# Refining an antibody Fv against a Cytophagales VOC domain protein

The target, a VOC domain-containing protein from Cytophagales: MDHSILNICLLVKDYNEAIDFYVQKLNFQLKEDTPISECKRWVTVTPGNKSECSIVLNKVDLDLEHLVGKQAGGKVLFIVQTSDVEQDYQLFLSKGVVIDQKPLNLPHGKVMIIRDLYGNKIDYIEK

The starting Fv: VH: QVQLVQSGAEVKKPGSSVKVSCKVSGGSFRYYPMNWVRQAPGQGLEWMGRINPYLRKTNYAQKFQGRVTITADESTSTAYMELSSLRSEDTAVYYCARYDDKVDKSIWGQGTMVTVSS VL: DIQMTQSPSSLSASVGDRVTITCQASQDIYDVLNWYQHKPGKAPNLLISDASKLMTGVPSRFSGSGSGTHFTFTISSLQPEDIATYYCQHLDSSGDRTFGQGTKLEIK

The two are predicted to dock like this:
Amino acid sequence: MDHSILNICLLVKDYNEAIDFYVQKLNFQLKEDTPISECKRWVTVTPGNKSECSIVLNKVDLDLEHLVGKQAGGKVLFIVQTSDVEQDYQLFLSKGVVIDQKPLNLPHGKVMIIRDLYGNKIDYIEK
Amino acid sequence: QVQLVQSGAEVKKPGSSVKVSCKVSGGSFRYYPMNWVRQAPGQGLEWMGRINPYLRKTNYAQKFQGRVTITADESTSTAYMELSSLRSEDTAVYYCARYDDKVDKSIWGQGTMVTVSS
Amino acid sequence: DIQMTQSPSSLSASVGDRVTITCQASQDIYDVLNWYQHKPGKAPNLLISDASKLMTGVPSRFSGSGSGTHFTFTISSLQPEDIATYYCQHLDSSGDRTFGQGTKLEIK
């Protein structure tokens, strides 16, 4: 029996604001957007064509909006492998993305930490 | 305030085509799926299809498959619905509509009357 | 294909009356059913989504209930501005929408 992680869930307040940030600011690709009901959509985004795992955007109701941005308890929510973290840094800077940690050389690679529109931390690693 | 503004009424002959436009003003276009719905005189509402403007992915009601083409032009924030091989039973008011989860509302265009007569 | 059948086809009631409209689906659609109000000369207006969720800004006299194959739409106290045709509508797994035939509501 073969298993793999298909998606991870990202809590969002608004589908389209989250899509716009991830696609336009972080250069992600919108992979799927299919209605489930009038108010609910199956929306997935991916950092690139080679990614086996996609992020599903899970819109929460008003009573749960206080949880948006807090899924990782203030730690990194997920890690993106990149071929050129300096290029990503310049792009994100030009797009007004919040940079928590500028590119830094560590033993396991060059790393950068950014924040998404909700304050979730995302680690970019160039190996 | 988001508004969907549609093109004006049209009179067409059987066998021709019609292309109705739907311009989004006062809001974003790119990531909002757009639906098309029509209502013939004395009849109920009938869904025709949907486009995701960014993915350029369309879904059509089976009844209209092969006759309807829905497109989008981001540079003008405008969606289009084209219906070909028109028949008298295609006489209807045609609406564009989308759901806006920021305001929790379905936003509709004003409707476009298309009359098909010989 | 899923068929949506509304009852009644038309209805007259007085201001202040409780009005009930039903919608029957040809197969189980869980709670994926919406209610629309369509006034002459205006675009349709979504009142209730997913059987029972009242949309923002819709007066509380409107409500919906049901699941499976039988759904109910209620106006608790009819107002003059509620003259309209009301439609139930289902969104299937392909994203296709199916409307009921409509219920025309008039005031005596």

HC and LC mark the antibody's heavy and light chains, each numbered sequentially rather than by an antibody scheme. The structures and effects on binding are a prediction model's plausible guesses, and none is measured.

The site on the target includes a helix carrying Asn16, Ile19, Asp20 and Gln24, a strand running through Leu30, Asp33 and Pro35, and a loop from Ile36 to Cys39. Target Asp14, Glu17, Arg41 and Lys59 add further charges. CDR-H1 meets the helix, CDR-H2 follows the strand, and CDR-H3 shares the loop with the LC.

## Isoleucines in place of HC Tyr32 and HC Leu55

HC Tyr32 in CDR-H1 rests against target Asn16, and HC Leu55 in CDR-H2 against target Leu30. Predicted binding is essentially unchanged with isoleucine at both, so the starting design remains the current lead. Each isoleucine keeps its predecessor's partner, suggesting some latitude in side-chain shape.

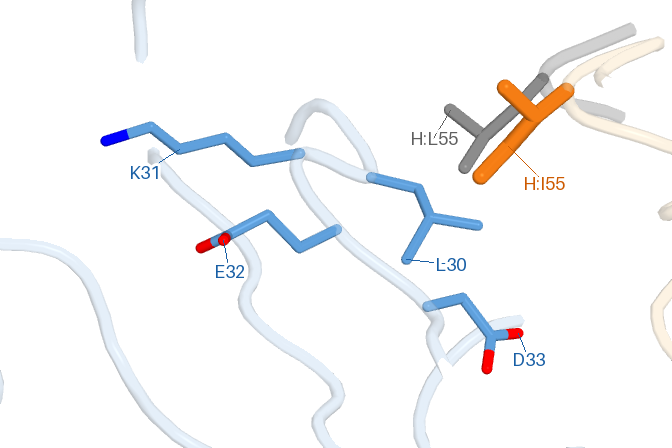
Isoleucine (orange) in place of HC Leu55 (gray), with target Leu30 to Asp33 in blue. These views use one predicted model apiece and draw its polar contacts as dashes; some don't hold up in repeat predictions, and the text doesn't count them.

## Lysine in place of HC Ser106, isoleucine in place of LC Leu91

HC Ser106 in CDR-H3 only grazes target Glu38, while LC Leu91 in CDR-L3 lies against target Pro35 and Ser37. This mutant ranks better and becomes the current lead.

The lysine forms a salt bridge with target Glu38, and the isoleucine contacts Ser37 and Glu38. Elsewhere, HC Tyr31 gains a hydrogen bond to target Asp20, and HC Pro33 meets target Arg41. Enclosing the glutamate and balancing its charge probably helps, though neither substitution can be credited alone.

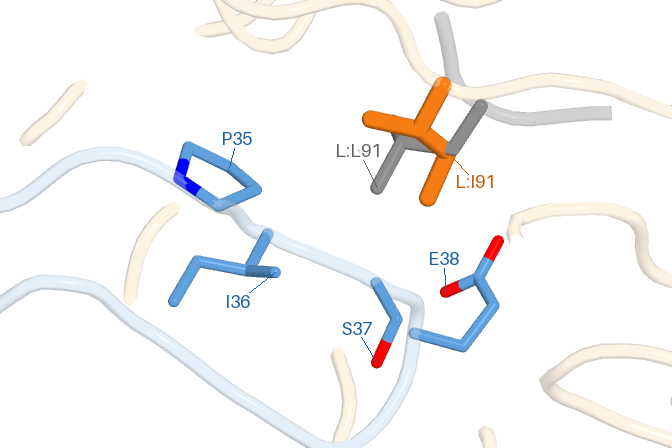
Isoleucine in place of LC Leu91, beside target Pro35 to Glu38.

## Aspartate in place of HC Tyr99

HC Tyr99 in CDR-H3 leans on target Cys39. The mutant scores below the current lead. The aspartate loses that contact and sits near target Glu38, and HC Tyr31 loses contacts too. Lost packing and repulsion between carboxylates are the likely costs.

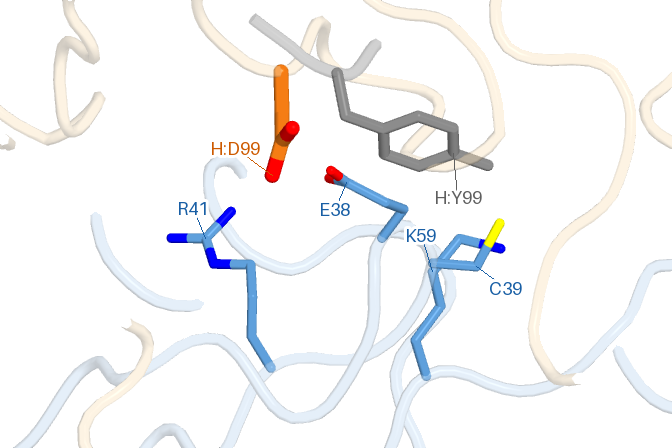
Aspartate in place of HC Tyr99, with target Glu38 and Cys39.

## Glycine in place of HC Arg30, serine in place of HC Asp101

HC Arg30 in CDR-H1 brushes target Asp20 and Gln24. HC Asp101 in CDR-H3 forms a salt bridge with target Lys59 but lies near the like-charged Asp14. Together the substitutions are predicted to be deleterious.

The serine hydrogen-bonds to target Asp14, but the glycine has no stable partner, and salt bridges to target Lys59 and Glu17 disappear. These losses may outweigh the relief from repulsion.

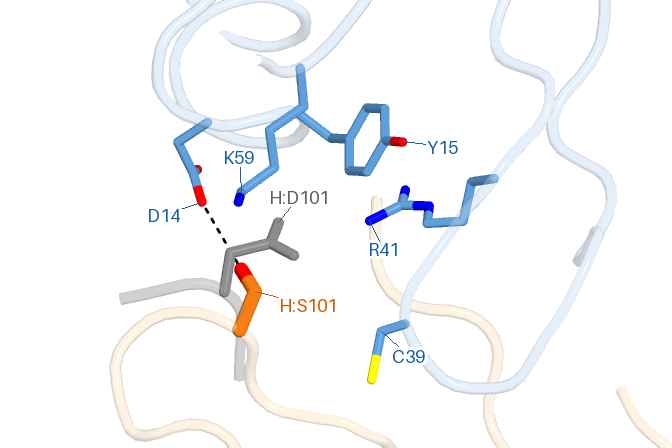
Serine in place of HC Asp101, with target Asp14 and Lys59.

## Glutamate in place of LC Asp50

LC Asp50 in CDR-L2 hydrogen-bonds to target Ser37 and pairs with Lys40. The substitution is predicted to be neutral and is not kept. Glutamate preserves both interactions and adds some packing, so either length of acid seems to serve.

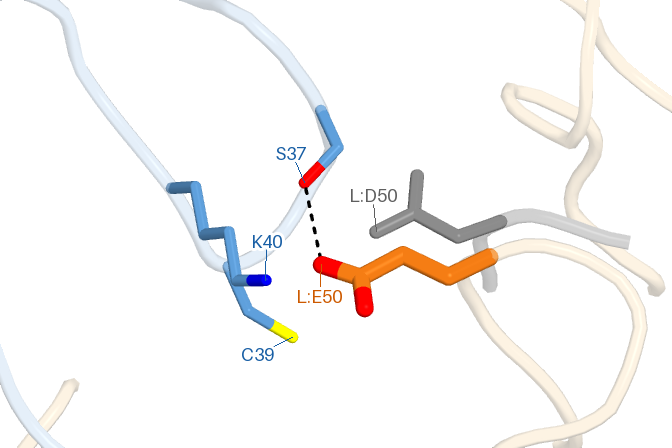
Glutamate in place of LC Asp50, near target Ser37 and Lys40.

## Tyrosine in place of LC Arg97

LC Arg97 in CDR-L3 makes a salt bridge with target Glu38. The mutant ranks level with the current lead, which keeps its arginine. Tyrosine hardly reaches the glutamate, so this bridge appears dispensable, perhaps because HC Lys106 also supplies a positive charge.

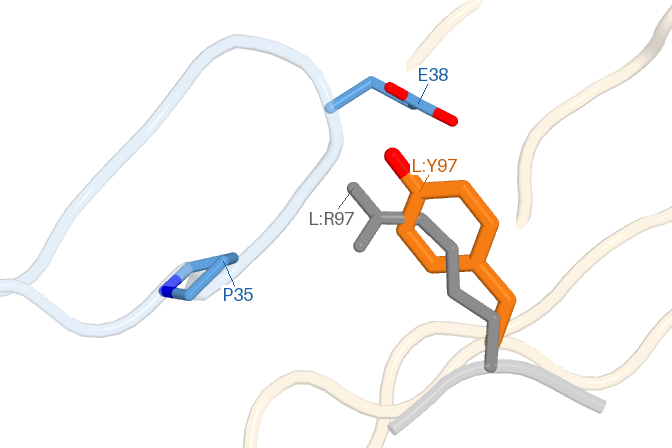
Tyrosine in place of LC Arg97, with target Pro35 and Glu38.

## Glutamate in place of HC Lys102, serine in place of LC Asp50

HC Lys102 in CDR-H3 pairs with target Asp14 and Glu17, while LC Asp50 engages target Ser37 and Lys40. Predicted binding is sharply reduced. The glutamate brings a like charge close to target Asp14, and the serine makes only glancing contact with Ser37. Charge pairing fails in two places, and either could account for much of the drop.

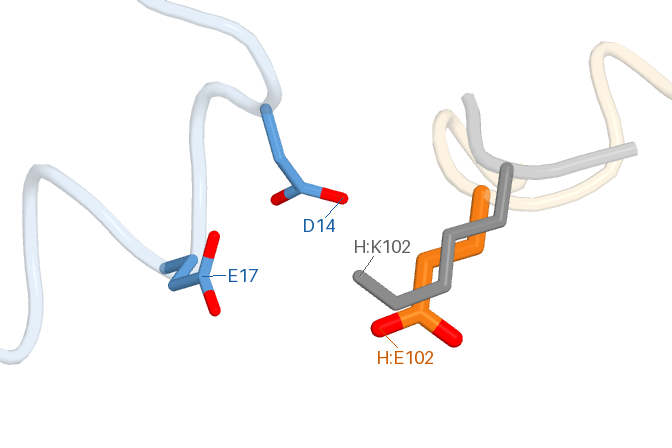
Glutamate in place of HC Lys102, with target Asp14 and Glu17.

## Arginine in place of HC Tyr31, histidine in place of HC Lys106

HC Tyr31 in CDR-H1 lies across target Asn16, Ile19 and Asp20, hydrogen-bonds to Asp20 and Gln24, and has a backbone hydrogen bond with Arg41. HC Lys106 pairs with target Glu38. The mutant ranks far worse.

The Fv can no longer be placed reliably, so new contacts cannot be read. Giving up both a ring on the helix and a dependable charge at the loop is a plausible cause.

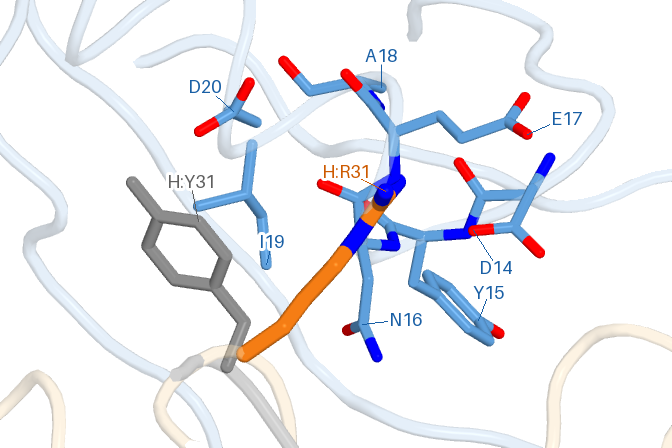
Arginine in place of HC Tyr31, overlaid on the earlier design's pose beside target Asp14 to Asp20.

## Arginine in place of HC Lys102, leucine in place of LC Gly95

HC Lys102 bridges target Asp14 and Glu17, and LC Gly95 in CDR-L3 skims target Thr34 and Pro35. This pair comes out far behind in the prediction.

The leucine settles against both strand residues, but the arginine loses the salt bridges despite keeping the charge. Lysine's geometry may matter, or CDR-L3 may need glycine's backbone freedom; this mutant cannot separate the two.

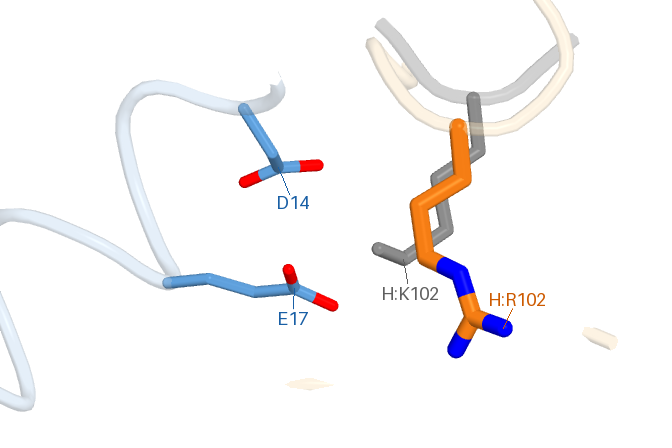
Arginine in place of HC Lys102, with target Asp14 and Glu17.

## Serine in place of HC Tyr31

HC Tyr31, which spans the target helix from Asn16 to Gln24, now changes alone. The mutant scores far below the current lead and yields no trustworthy bound arrangement. Serine retains a hydroxyl but has neither the reach nor the surface of tyrosine, which points to the ring as an anchor.

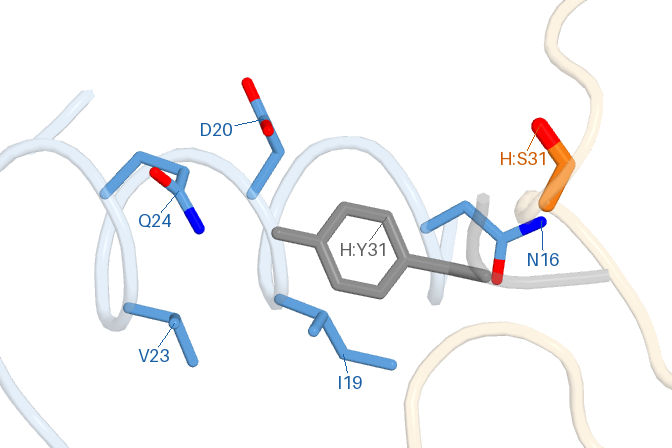
Serine in place of HC Tyr31, overlaid on the earlier design's pose with target Asn16, Ile19, Asp20 and Gln24.

## Tyrosine in place of HC Asn52

HC Asn52 in CDR-H2 hydrogen-bonds to target Asp33. Tyrosine here is predicted to be strongly deleterious. It lies against that aspartate and bonds to its backbone instead. The ring may be an awkward fit, but the contacts alone do not explain so large a drop.

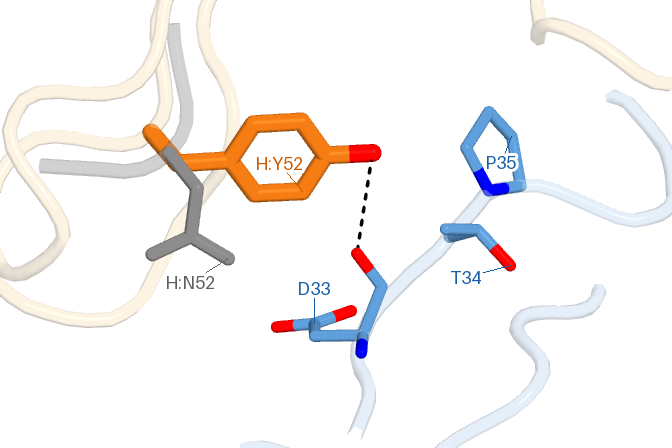
Tyrosine in place of HC Asn52, beside target Asp33 to Pro35.

## Valine in place of HC Tyr99

The ring of HC Tyr99 sits against target Cys39. With valine, predicted binding is reduced. Valine still touches the cysteine, but LC Val32 and LC Met55 lose contact with the target loop, and HC Asp101 switches its salt bridge from target Lys59 to Arg41. The larger side chain may help hold its neighbours in position.

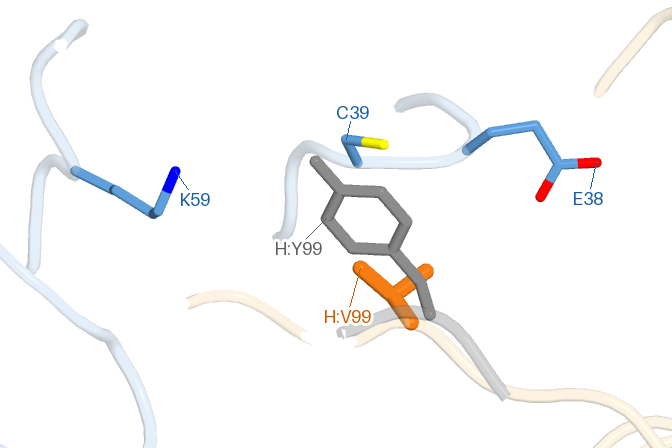
Valine in place of HC Tyr99, with target Glu38, Cys39 and Lys59.

## Leucine in place of HC Asp101, methionine in place of LC Ser49

HC Asp101 pairs with target Lys59, while the framework residue LC Ser49 just reaches target Glu38 and Cys39. The mutant ranks much worse.

Leucine contacts target Tyr15 and Lys59, and methionine presses on Glu38 and Cys39. However, the salt bridge is gone and LC Leu46 leaves target Glu38. Hydrophobic bulk seems a poor trade in these charged surroundings, though either substitution could be responsible.

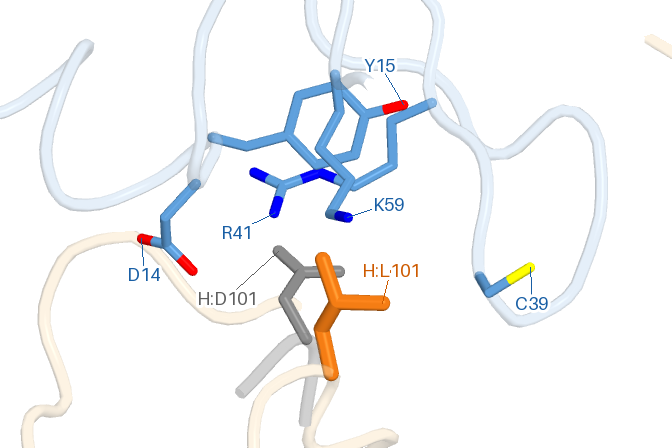
Leucine in place of HC Asp101, with target Asp14, Tyr15 and Lys59.

## Phenylalanine in place of HC Tyr31

Besides covering the helix, HC Tyr31 hydrogen-bonds to target Asp20 and Gln24. Predicted binding is about the same with phenylalanine, and tyrosine stays. The new ring loses those two bonds but keeps the packing, extending it to target Val23 and Gln24. Set beside the serine result, this argues that the ring matters far more than the hydroxyl.

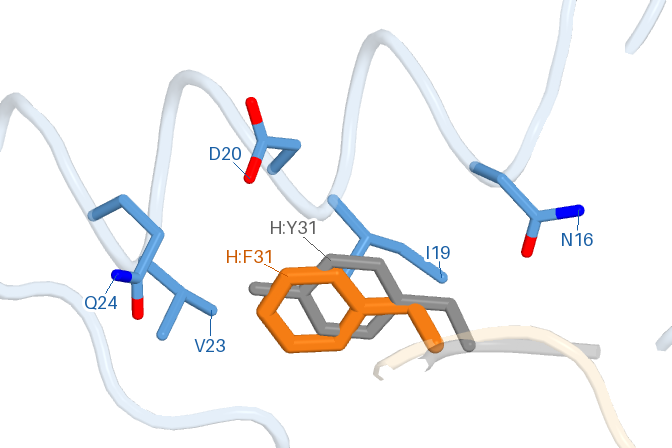
Phenylalanine in place of HC Tyr31, with target Asn16, Ile19, Asp20, Val23 and Gln24.

## Glutamine in place of HC Asn52

HC Asn52 meets the target strand through its hydrogen bond to Asp33. Glutamine comes out ahead in the prediction and joins the current lead. It keeps the bond and also rests against the aspartate, although HC Tyr31 loses its bond to target Asp20. The extra methylene probably improves the fit while retaining the amide that tyrosine lacks.

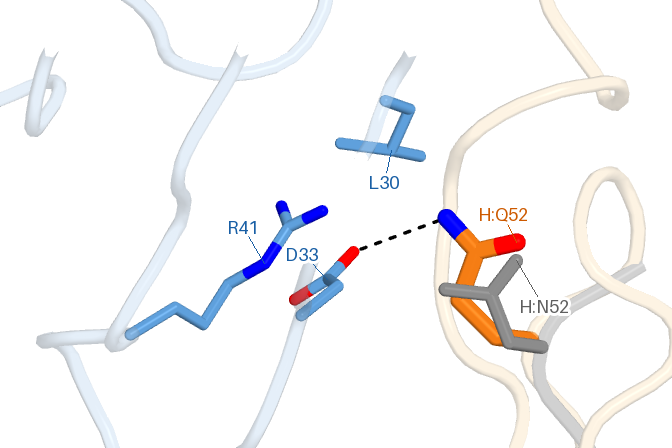
Glutamine in place of HC Asn52, with target Leu30, Asp33 and Arg41.

## Methionine in place of HC Pro33

HC Pro33 in CDR-H1 touches target Arg41. The mutant scores above the current lead and replaces it.

Methionine stretches along target Asp33, Thr34 and Pro35. HC Arg30 and HC Lys102 gain salt bridges to target Asp20 and Asp14 respectively, and HC Tyr31 recovers its lost bond, while LC Met55 leaves target Cys39. A long, flexible side chain appears to suit the strand, and removing proline may also let CDR-H1 settle.

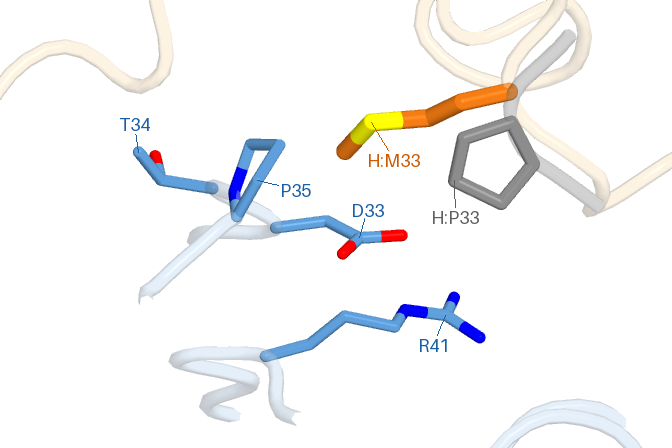
Methionine in place of HC Pro33, with target Asp33 to Pro35 and Arg41.

## Aspartate in place of HC Met33, leucine in place of HC Arg50

HC Met33 covers target Asp33 to Pro35, and HC Arg50 in CDR-H2 also contacts that proline. Predicted binding is greatly reduced. Neither new side chain holds a lasting contact, and the hydrogen bond from HC Gln52 moves to the backbone of target Asp33. Uncovering the strand is the likely cost, though each substitution's share is unknown.

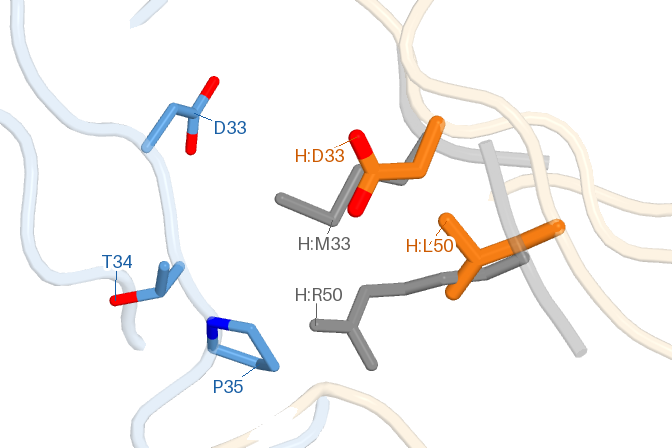
Aspartate in place of HC Met33 and leucine in place of HC Arg50, with target Asp33 to Pro35.

## The final design and what the target wants

The best design overall: VH: QVQLVQSGAEVKKPGSSVKVSCKVSGGSFRYYMMNWVRQAPGQGLEWMGRIQPYLRKTNYAQKFQGRVTITADESTSTAYMELSSLRSEDTAVYYCARYDDKVDKKIWGQGTMVTVSS VL: DIQMTQSPSSLSASVGDRVTITCQASQDIYDVLNWYQHKPGKAPNLLISDASKLMTGVPSRFSGSGSGTHFTFTISSLQPEDIATYYCQHIDSSGDRTFGQGTKLEIK

It carries methionine in place of HC Pro33, glutamine in place of HC Asn52, lysine in place of HC Ser106 and isoleucine in place of LC Leu91. It ranks far better than the start, and its interface is predicted with confidence.

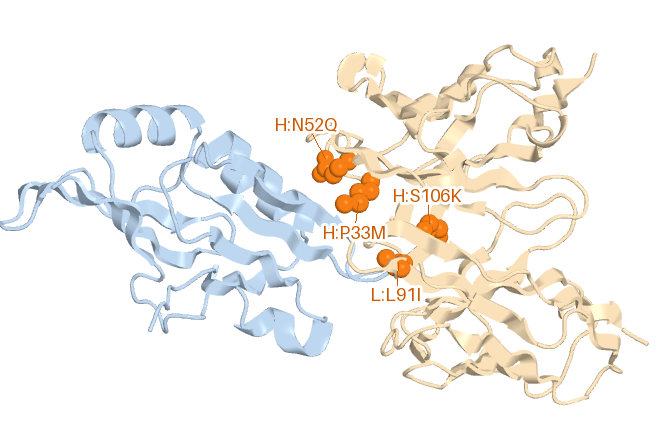
The final complex, with the target pale blue, the Fv pale orange and the substituted side chains as orange spheres.

On the target helix, the predictions favor an aromatic ring at HC 31, with or without a hydroxyl. Along the strand they favor methionine at HC 33 and an amide, preferably glutamine, at HC 52. At the loop they prefer tyrosine at HC 99 against target Cys39, and lysine at HC 106 together with isoleucine at LC 91 around target Glu38.

They also favor keeping lysine at HC 102, arginine at HC 50 and acids at HC 101 and LC 50, although the losses at these positions all come from double mutants. HC 32, HC 55 and LC 97 tolerate the alternatives tried.

The changes to avoid are small side chains at HC 31 or HC 99, a bulky ring at HC 52, and new acids beside the target's carboxylates. Added contact alone is no guarantee: the mutants that gain hydrophobic packing while giving up salt bridges fall far behind in the prediction.